# Reshaping an antibody against a T9SS sorting domain

The surface this antibody Fv covers is mostly beta strand, with exposed hydrophobic side chains flanked by charged ones. It belongs to a T9SS type A sorting domain-containing protein from a Saprospiraceae bacterium.

Target: MISFNSHQNFIKIEIFPNPAKENFVINVLDYNAEKMHLELFNLTGKRILIQRLFEGSNGIELGSVSSGVFVVKIFEQGRLVKSEKLIRL

Starting Fv: VH: EVQLQQSGPELVKPGASVKISCKASGYNFTVNYINWVKQSHGKSLEWIGDIPIFNDKPSYNQKFKARATLTVDKSSSTAYMELRSLTSEDSAVYYCVKNQIYGILLGGTPVWGTGTTVTVSS VL: DIVMTQSPASLAVSLGQRATISCRASKSVYEYGYNFLHWYQQKPGQPPKLLIYLASNLQSGVPVRFSGSGSGTDFTLNIHPVEEEDVATYYCQHHGFDHSTFGSGTKLEIK

Predicted complex (target, then binder):
């Protein structure tokens, strides 16, 4: 298979565990992590966390975040590339 | 309570090296960042670099990149900053800092270490 | 690298009046929908204390008489009304994803 897209269309992002307890991991499996970041939102749409993401494993601490449902949004160079629900136990 | 306890003051000669420790407690060290900041006597603040503990791949201010090394020991929850080839301009207070803005919860409070005074004396 | 130019270097203000401190970046710090510009207060013998993050957001526990404004390259910290406990040095900081730079500081005094 031949691809015309060098990196953005092949960025594989894994988010686990979900549900999460005190932390979770975002795995970025492509070579563009230097320009990526995460934003975590509660269900009212309030942003509660911003974190830079690197290629490979990225630990995300939720210790002071209360239990509930959140939205994880992942951006590359300011463009939204993934949005997922996260359940915090 | 989150605490960053730094090693004590250092008096060193020009050309020597210093290695400063920063022992963290009260939070999950391995999923966080540690930043290092230099403050010349009562004056400017300079960022030296950061180290994301979870991937152990430091980033450096170019001014310090040739002379500084950031490392961590996860088992002891301790971060280290080594600065080599010291001159009198390196005399300063050095801080480790947990949770800068883009690696912390919004509205969270960054925690600064106790500070380590380095005096380079000929 | 981005240079942060802070003015004035020192400022004397009467109690109850307004203190205005400026910070100018050599190029825009607006990135990914945010202004990566922060304000710190430092009293002698203490580490810096965060006041304002991402240009205009008040840090928890900081009195509302502190406020931040601006976007792109030009930013302002306002203190109104000024109180005796506000005697300190104030720093702006740009902290992007791969570099951080501080302003040279503004010393606030009560006249």
């Amino acid at each position: 298979m031949i691809s015309f897209n060098s990196h953005q269309n092949f960025i594989k992002i894994e988010i686990f565990p979900n549900p999460a307890k005190e932390n979770f991991v975002i795995n970025v499996l492509d070579y563009n992590a230097e320009k990526m970041h995460l934003e975590l939102f509660n269900l009212t749409g309030k942003r509660i966390l911003i974190q830079r993401l690197f290629e490979g494993s990225n630990g995300i601490e939720l210790g002071s975040v209360s239990s509930g449902v959140f939205v994880v949004k992942i951006f590359e160079q300011g463009r939204l590339v993934k949005s997922e629900k996260l359940i915090r136990l | 309570e989150v605490q960053l306890q730094q090693s004590g003051p250092e008096l060193v000669k020009p050309g020597a090296s210093v290695k400063i420790s920063c022992k963290a407690s009260g939070y999950n060290f391995t999923v966080n960042y540690i930043n290092w900041v230099k403050q010349s006597h009562g004056k400017s603040l300079e960022w030296i670099g950061d180290i994301p503990i979870f991937n152990d791949k430091p980033s450096y201010n170019q001014k310090f990149k040739a002379r500084a090394t950031l490392t961590v020991d996860k088992s002891s929850s301790t971060a280290y900053m080594e600065l080599r080839s010291l001159t009198s301009e390196d005399s300063a207070v050095y801080y480790c800092v947990k949770n800068q803005i883009y690696g912390i919860l919004l509205g969270g409070t960054p925690v600064w270490g106790t500070g380590t005074t380095v005096t380079v004396s000929s | 690298d981005i240079v942060m130019t802070q003015s004035p270097a020192s400022l004397a203000v009467s109690l109850g009046q307004r203190a205005t401190i400026s910070c100018r970046a050599s190029k825009s710090v607006y990135e990914y929908g945010y202004n990566f510009l922060h304000w710190y207060q430092q009293k002698p013998g203490q580490p810096p204390k965060l006041l304002i993050y991402l240009a205009s957001n008040l840090q928890s526990g900081v009195p509302v008489r502190f406020s931040g404004s601006g976007s792109g390259t030009d930013f302002t910290l306002n203190i109104h009304p000024v109180e005796e406990e506000d005697v300190a040095t104030y720093y702006c900081q740009h902290h992007g994803f791969d570099h951080s730079t501080f302003g040279s500081g503004t010393k606030l005094e009560i006249k």

Every structure and outcome here is computed, with no binding measurements behind it. H: and L: mark the antibody's heavy and light chains, and unprefixed residues are the target's. Numbering is sequential along each chain. Each variant is built on, and compared with, the best design so far, called the reference.

## H:V31->F and H:I101->T

H:V31 in CDR-H1 rests on G59, while H:I101 in CDR-H3 grazes I50. With these swaps, predicted binding improves, and both carry forward.

H:F31 spans N23, G59 and I60, and H:T101 has no lasting contact. The ring plausibly covers more of the flat surface around the glycine, though either swap could contribute.

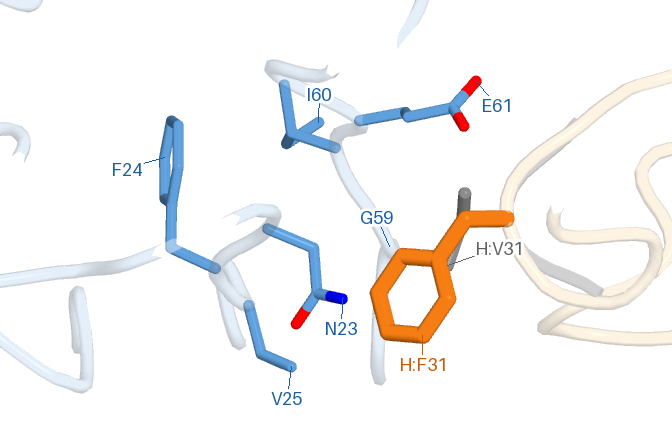
H:V31->F near N23, G59 and I60, with the old side chain gray, the new one orange and target residues blue. Here and below, any dashes link polar atoms that lie close in one sampled model; a bond that most other predictions lack is treated as absent in the text.

## H:Y33->W

H:Y33 in CDR-H1 only brushes Q51, R52 and F54. With tryptophan here, the binder is expected to outbind the reference, so the swap stays.

H:W33 packs against F54. The broader indole probably covers that exposed aromatic ring better.

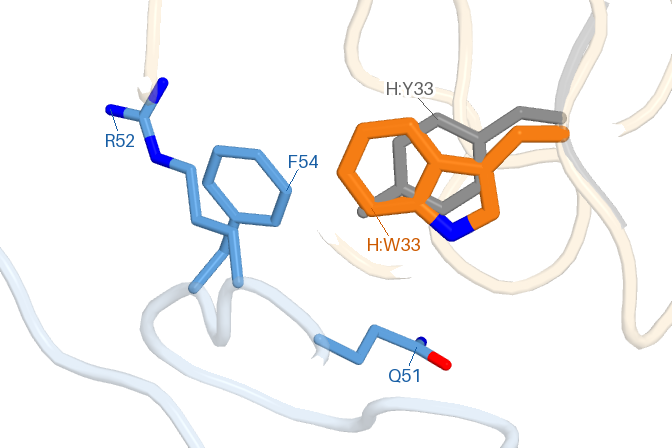
H:Y33->W beside Q51, R52 and F54.

## H:G103->L and L:Y34->L

H:G103 in CDR-H3 skims I50. L:Y34 in CDR-L1 lies against R47 and I50 and hydrogen-bonds to R47. The modelled interface is likely better than the reference's, and both swaps are kept.

L:L34 retains the packing without the hydrogen bond, H:L103 lightly touches L49 and I50, and L:Y32 now reaches I50. Nonpolar enclosure of I50 may be the benefit, but neither swap is isolated.

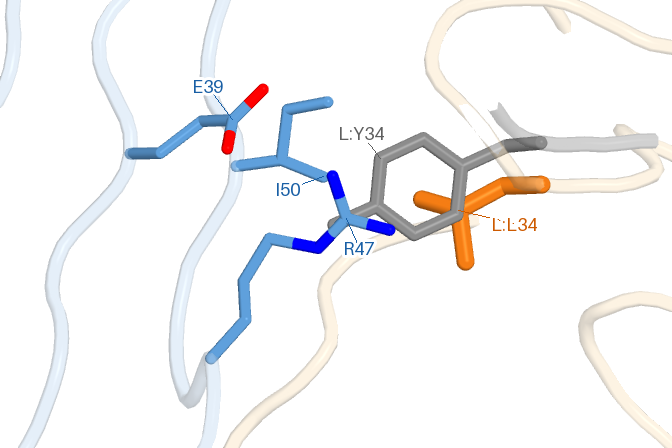
L:Y34->L beside E39, R47 and I50.

## H:N55->P and H:L103->S

H:N55 in CDR-H2 brushes F54, S57 and N58, and H:L103 grazes L49 and I50. Predicted binding suffers, so the reference stands.

H:P55 settles against the same neighbors and H:S103 against L49. Those closer contacts don't explain the drop. Proline may strain the loop, or serine may suit hydrophobic surroundings poorly.

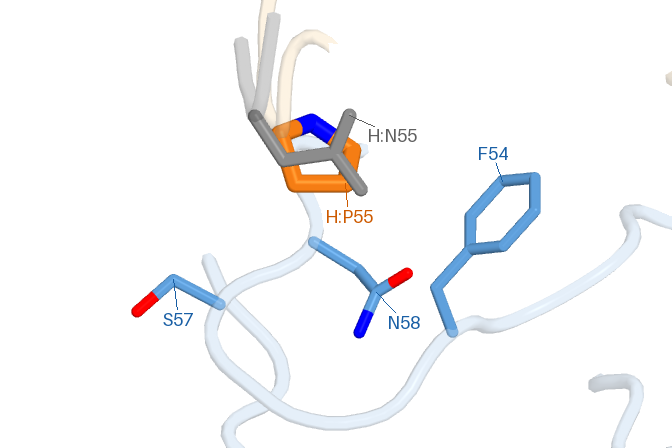
H:N55->P beside F54, S57 and N58.

## H:F54->M

H:F54 in CDR-H2 covers V25, S57, N58 and G59. With methionine, the binder should track the reference closely in predicted binding, and the swap is not adopted.

H:M54 covers the same residues, suggesting that a flexible chain can stand in for the ring.

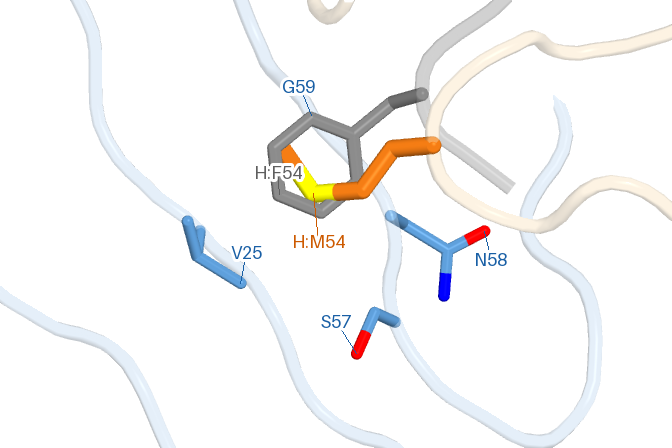
H:F54->M beside V25, S57, N58 and G59.

## H:F54->K and L:Y32->H

H:F54 lies over V25 and S57 through G59. L:Y32 in CDR-L1 contacts H37 and I50, with a backbone hydrogen bond to R47. The computed interface is about equal to the reference's, so neither swap is kept.

L:H32 preserves those contacts. H:K54 retains V25 and G59, perhaps through its aliphatic stem, while H:N55 gains hydrogen bonds to the backbone of E55 and S57.

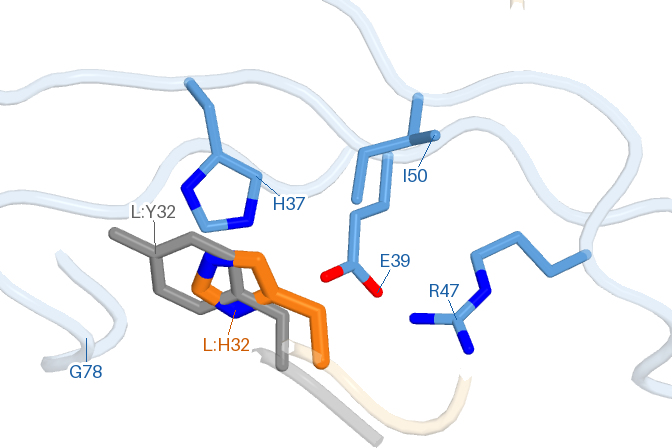
L:Y32->H among H37, R47 and I50.

## L:G33->S

L:G33 in CDR-L1 makes only glancing contact with R47. Predicted binding is essentially unaffected, and glycine stays.

Serine engages R47 just as little, so a small side chain seems to fit without adding anything.

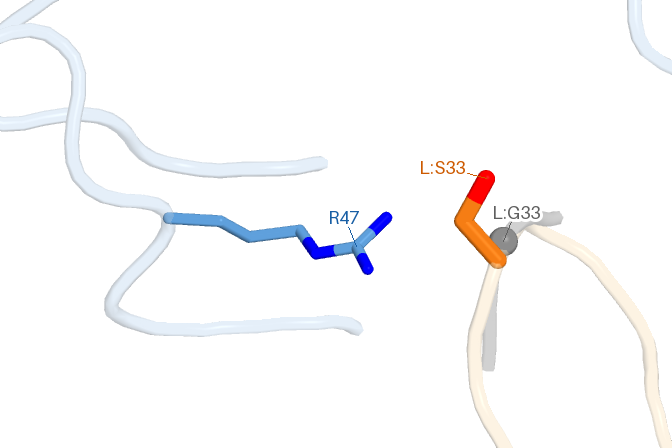
L:G33->S near R47.

## L:G33->D and L:L34->F

L:G33 skirts R47, while L:L34 leans on R47 and I50. With this pair, the binder is predicted to underperform the reference, and both are dropped.

L:D33 forms no salt bridge with R47, and L:F34 keeps leucine's partners. In CDR-L3, L:D98 loses its salt bridge to R52. That loss may be the cost, though either swap could cause it.

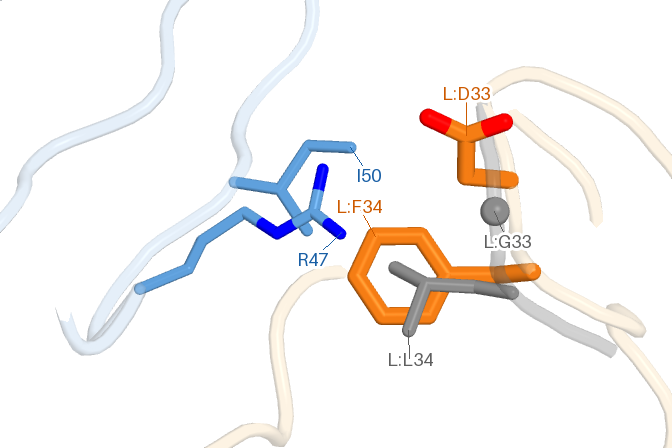
L:G33->D and L:L34->F near R47 and I50.

## H:N55->A

H:N55 sits loosely beside F54, S57 and N58. The predicted interface with alanine roughly matches the reference's, which remains in place.

H:A55 makes the same faint contacts, so the amide probably contributes little.

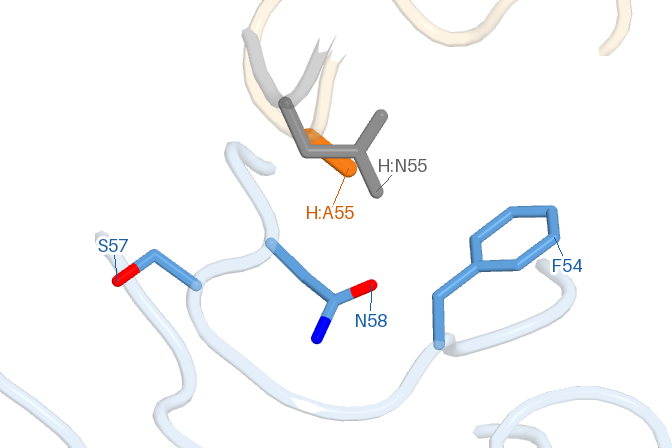
H:N55->A near F54, S57 and N58.

## L:Y32->H

This time L:Y32, which touches H37, I50 and R47, changes alone. Modelled binding holds about level, and tyrosine stays.

Histidine keeps the packing and the backbone hydrogen bond to R47. A smaller ring apparently suffices, with no need for the hydroxyl.

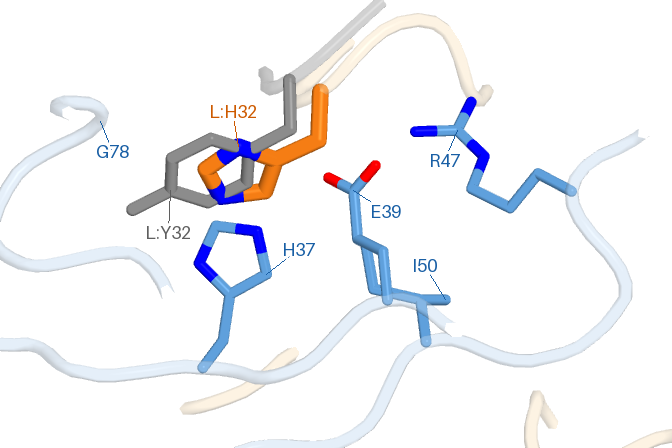
L:Y32->H beside H37, E39, R47 and I50.

## H:N55->L and H:Y102->F

H:N55 brushes F54, S57 and N58, while H:Y102 in CDR-H3 presses on I50. This variant is expected to bind much like the reference and is set aside.

H:L55 packs against F54, G56 and S57, but H:F102 only grazes I50. The changes may offset each other, or both may matter little.

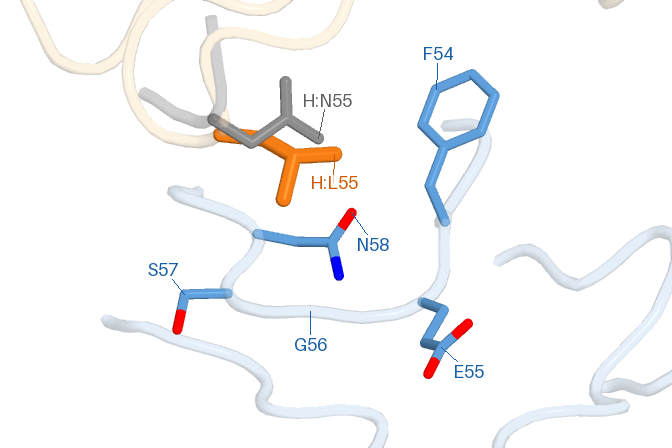
H:N55->L beside F54, G56 and S57.

## H:F31->L and L:D98->E

H:F31 covers N23, G59 and I60, and L:D98 forms salt bridges with K35 and R52. The modelled interface is likely on a par with the reference's, so neither swap carries forward.

H:L31 contacts S57 and G59, pairing backbones with G59, while H:N32 loses its hydrogen bond to E61. L:E98 bridges only to K35, but H:D50 picks up R52, which may compensate.

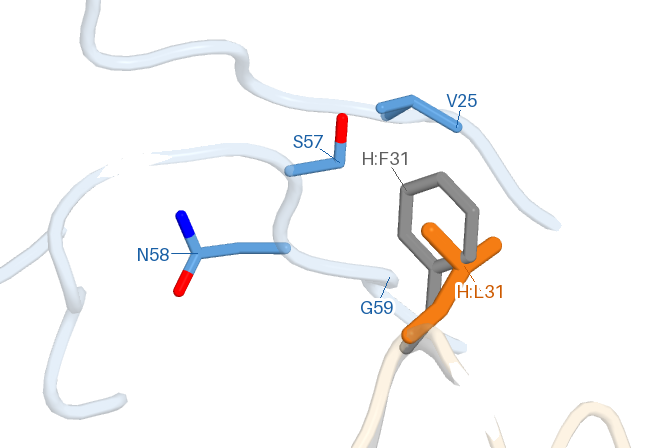
H:F31->L near S57 and G59, with the old binder laid onto the new pose.

## L:F36->I

L:F36 in CDR-L1 has only a light touch on I50. Predicted binding weakens, and phenylalanine stays.

L:I36 makes no lasting target contact, and L:L34 loses I50 too. The ring probably supports its neighbor, so it matters more than its direct contact suggests.

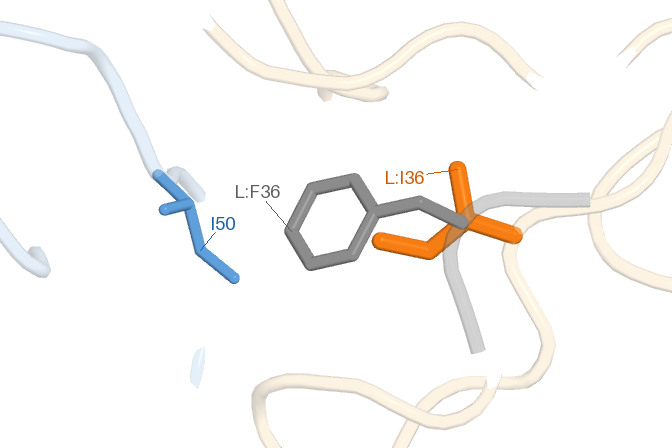
L:F36->I near I50.

## H:F31->S and H:L103->N

H:F31 lies across N23, G59 and I60, and H:L103 skims L49 and I50. With these swaps, the binder is expected to fall short of the reference, and both are discarded.

The pose shifts. H:S31 hydrogen-bonds to S57 and pairs backbones with G59, while H:N103 brushes I48, L49, L62 and V65. H:N32 lets go of E61, and H:F54 of V25 and N58. The new polar contacts apparently don't repay the lost packing, though the blame can't be divided.

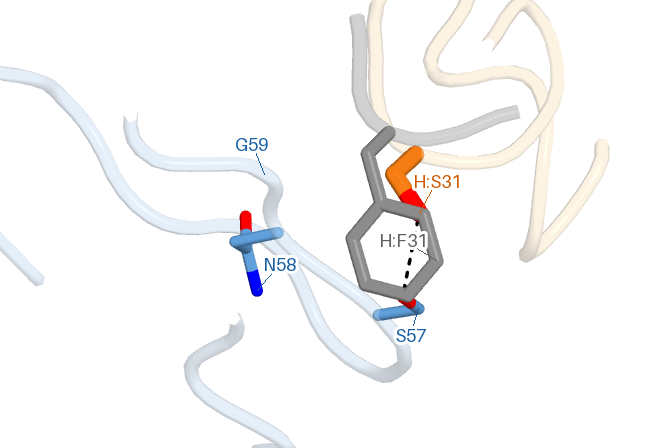
H:F31->S near S57, N58 and G59, with the old binder laid onto the new pose.

## H:F31->M and H:I104->P

H:F31 rests on N23, G59 and I60, whereas H:I104 in CDR-H3 has no stable target contact. The computed interface is likely worse than the reference's, so neither swap is kept.

H:M31 holds N23 and G59 but not I60, and H:P104 stays off the target. Reduced coverage or proline's constraint on the loop could be responsible.

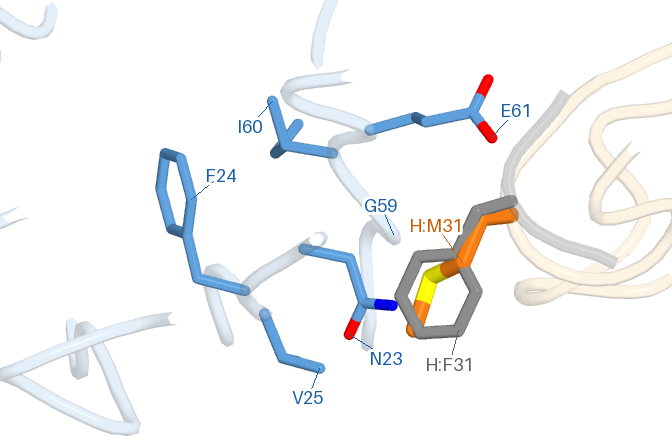
H:F31->M near N23, G59 and I60.

## L:L34->V

L:L34 sits against R47 and I50. Predicted binding declines, and leucine stays.

L:V34 loses I50 and scarcely reaches R47. Valine is probably too short, and contacts gained by the heavy chain don't make up for it.

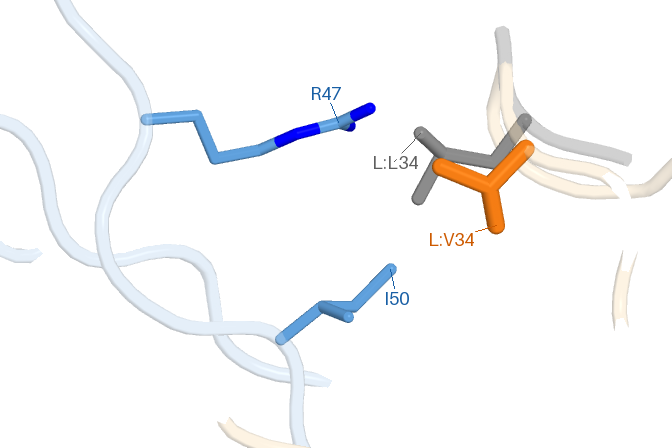
L:L34->V near R47 and I50.

## The resulting design

The best design carries H:V31->F, H:Y33->W, H:I101->T, H:G103->L and L:Y34->L. It is predicted to bind far better than the start, with a confidently modelled interface.

Final Fv: VH: EVQLQQSGPELVKPGASVKISCKASGYNFTFNWINWVKQSHGKSLEWIGDIPIFNDKPSYNQKFKARATLTVDKSSSTAYMELRSLTSEDSAVYYCVKNQTYLILLGGTPVWGTGTTVTVSS VL: DIVMTQSPASLAVSLGQRATISCRASKSVYEYGLNFLHWYQQKPGQPPKLLIYLASNLQSGVPVRFSGSGSGTDFTLNIHPVEEEDVATYYCQHHGFDHSTFGSGTKLEIK

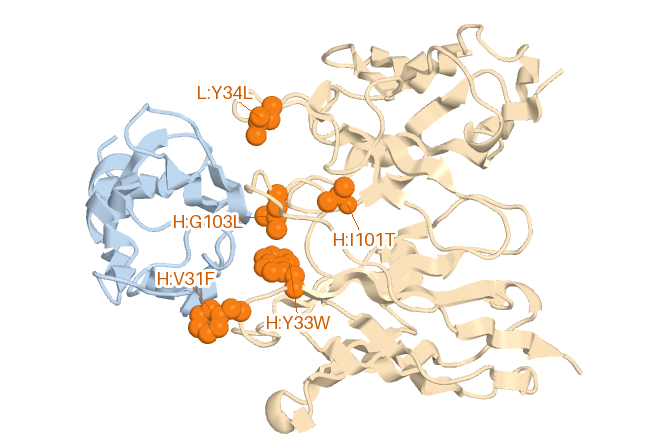
The final complex, with the target pale blue, the binder pale orange and the side chains that differ from the start as orange spheres.

## What this target wants

The predictions favor covering its exposed hydrophobic residues. Tryptophan at H:33 suits F54, which H:P52 also contacts. Phenylalanine at H:31 spans N23, G59 and I60, although leucine holds level in one paired variant. I50 is surrounded by H:Y102, L:Y32, L:L34 and L:F97. Here the models favor leucine's reach at L:34, with phenylalanine at L:36 as its apparent support. Leucine at H:103 is also favored, but only on evidence from paired swaps.

Polar contacts frame this packing: H:N32 with E61, L:D98 with K35 and R52, and backbone hydrogen bonds linking L:Y32 to R47, L:F97 to R52 and H:L106 to S64. There is room to vary, since H:54 accepts methionine or lysine, H:55 alanine or leucine, L:32 histidine and L:33 serine, all without predicted gain.

The clearest swaps to avoid are L:L34->V and L:F36->I, each of which weakens predicted binding alone. Serine or methionine at H:31, small polar residues at H:103, proline at H:55 or H:104, and L:D33 with L:F34 also deserve caution, though they are disfavored only in combinations.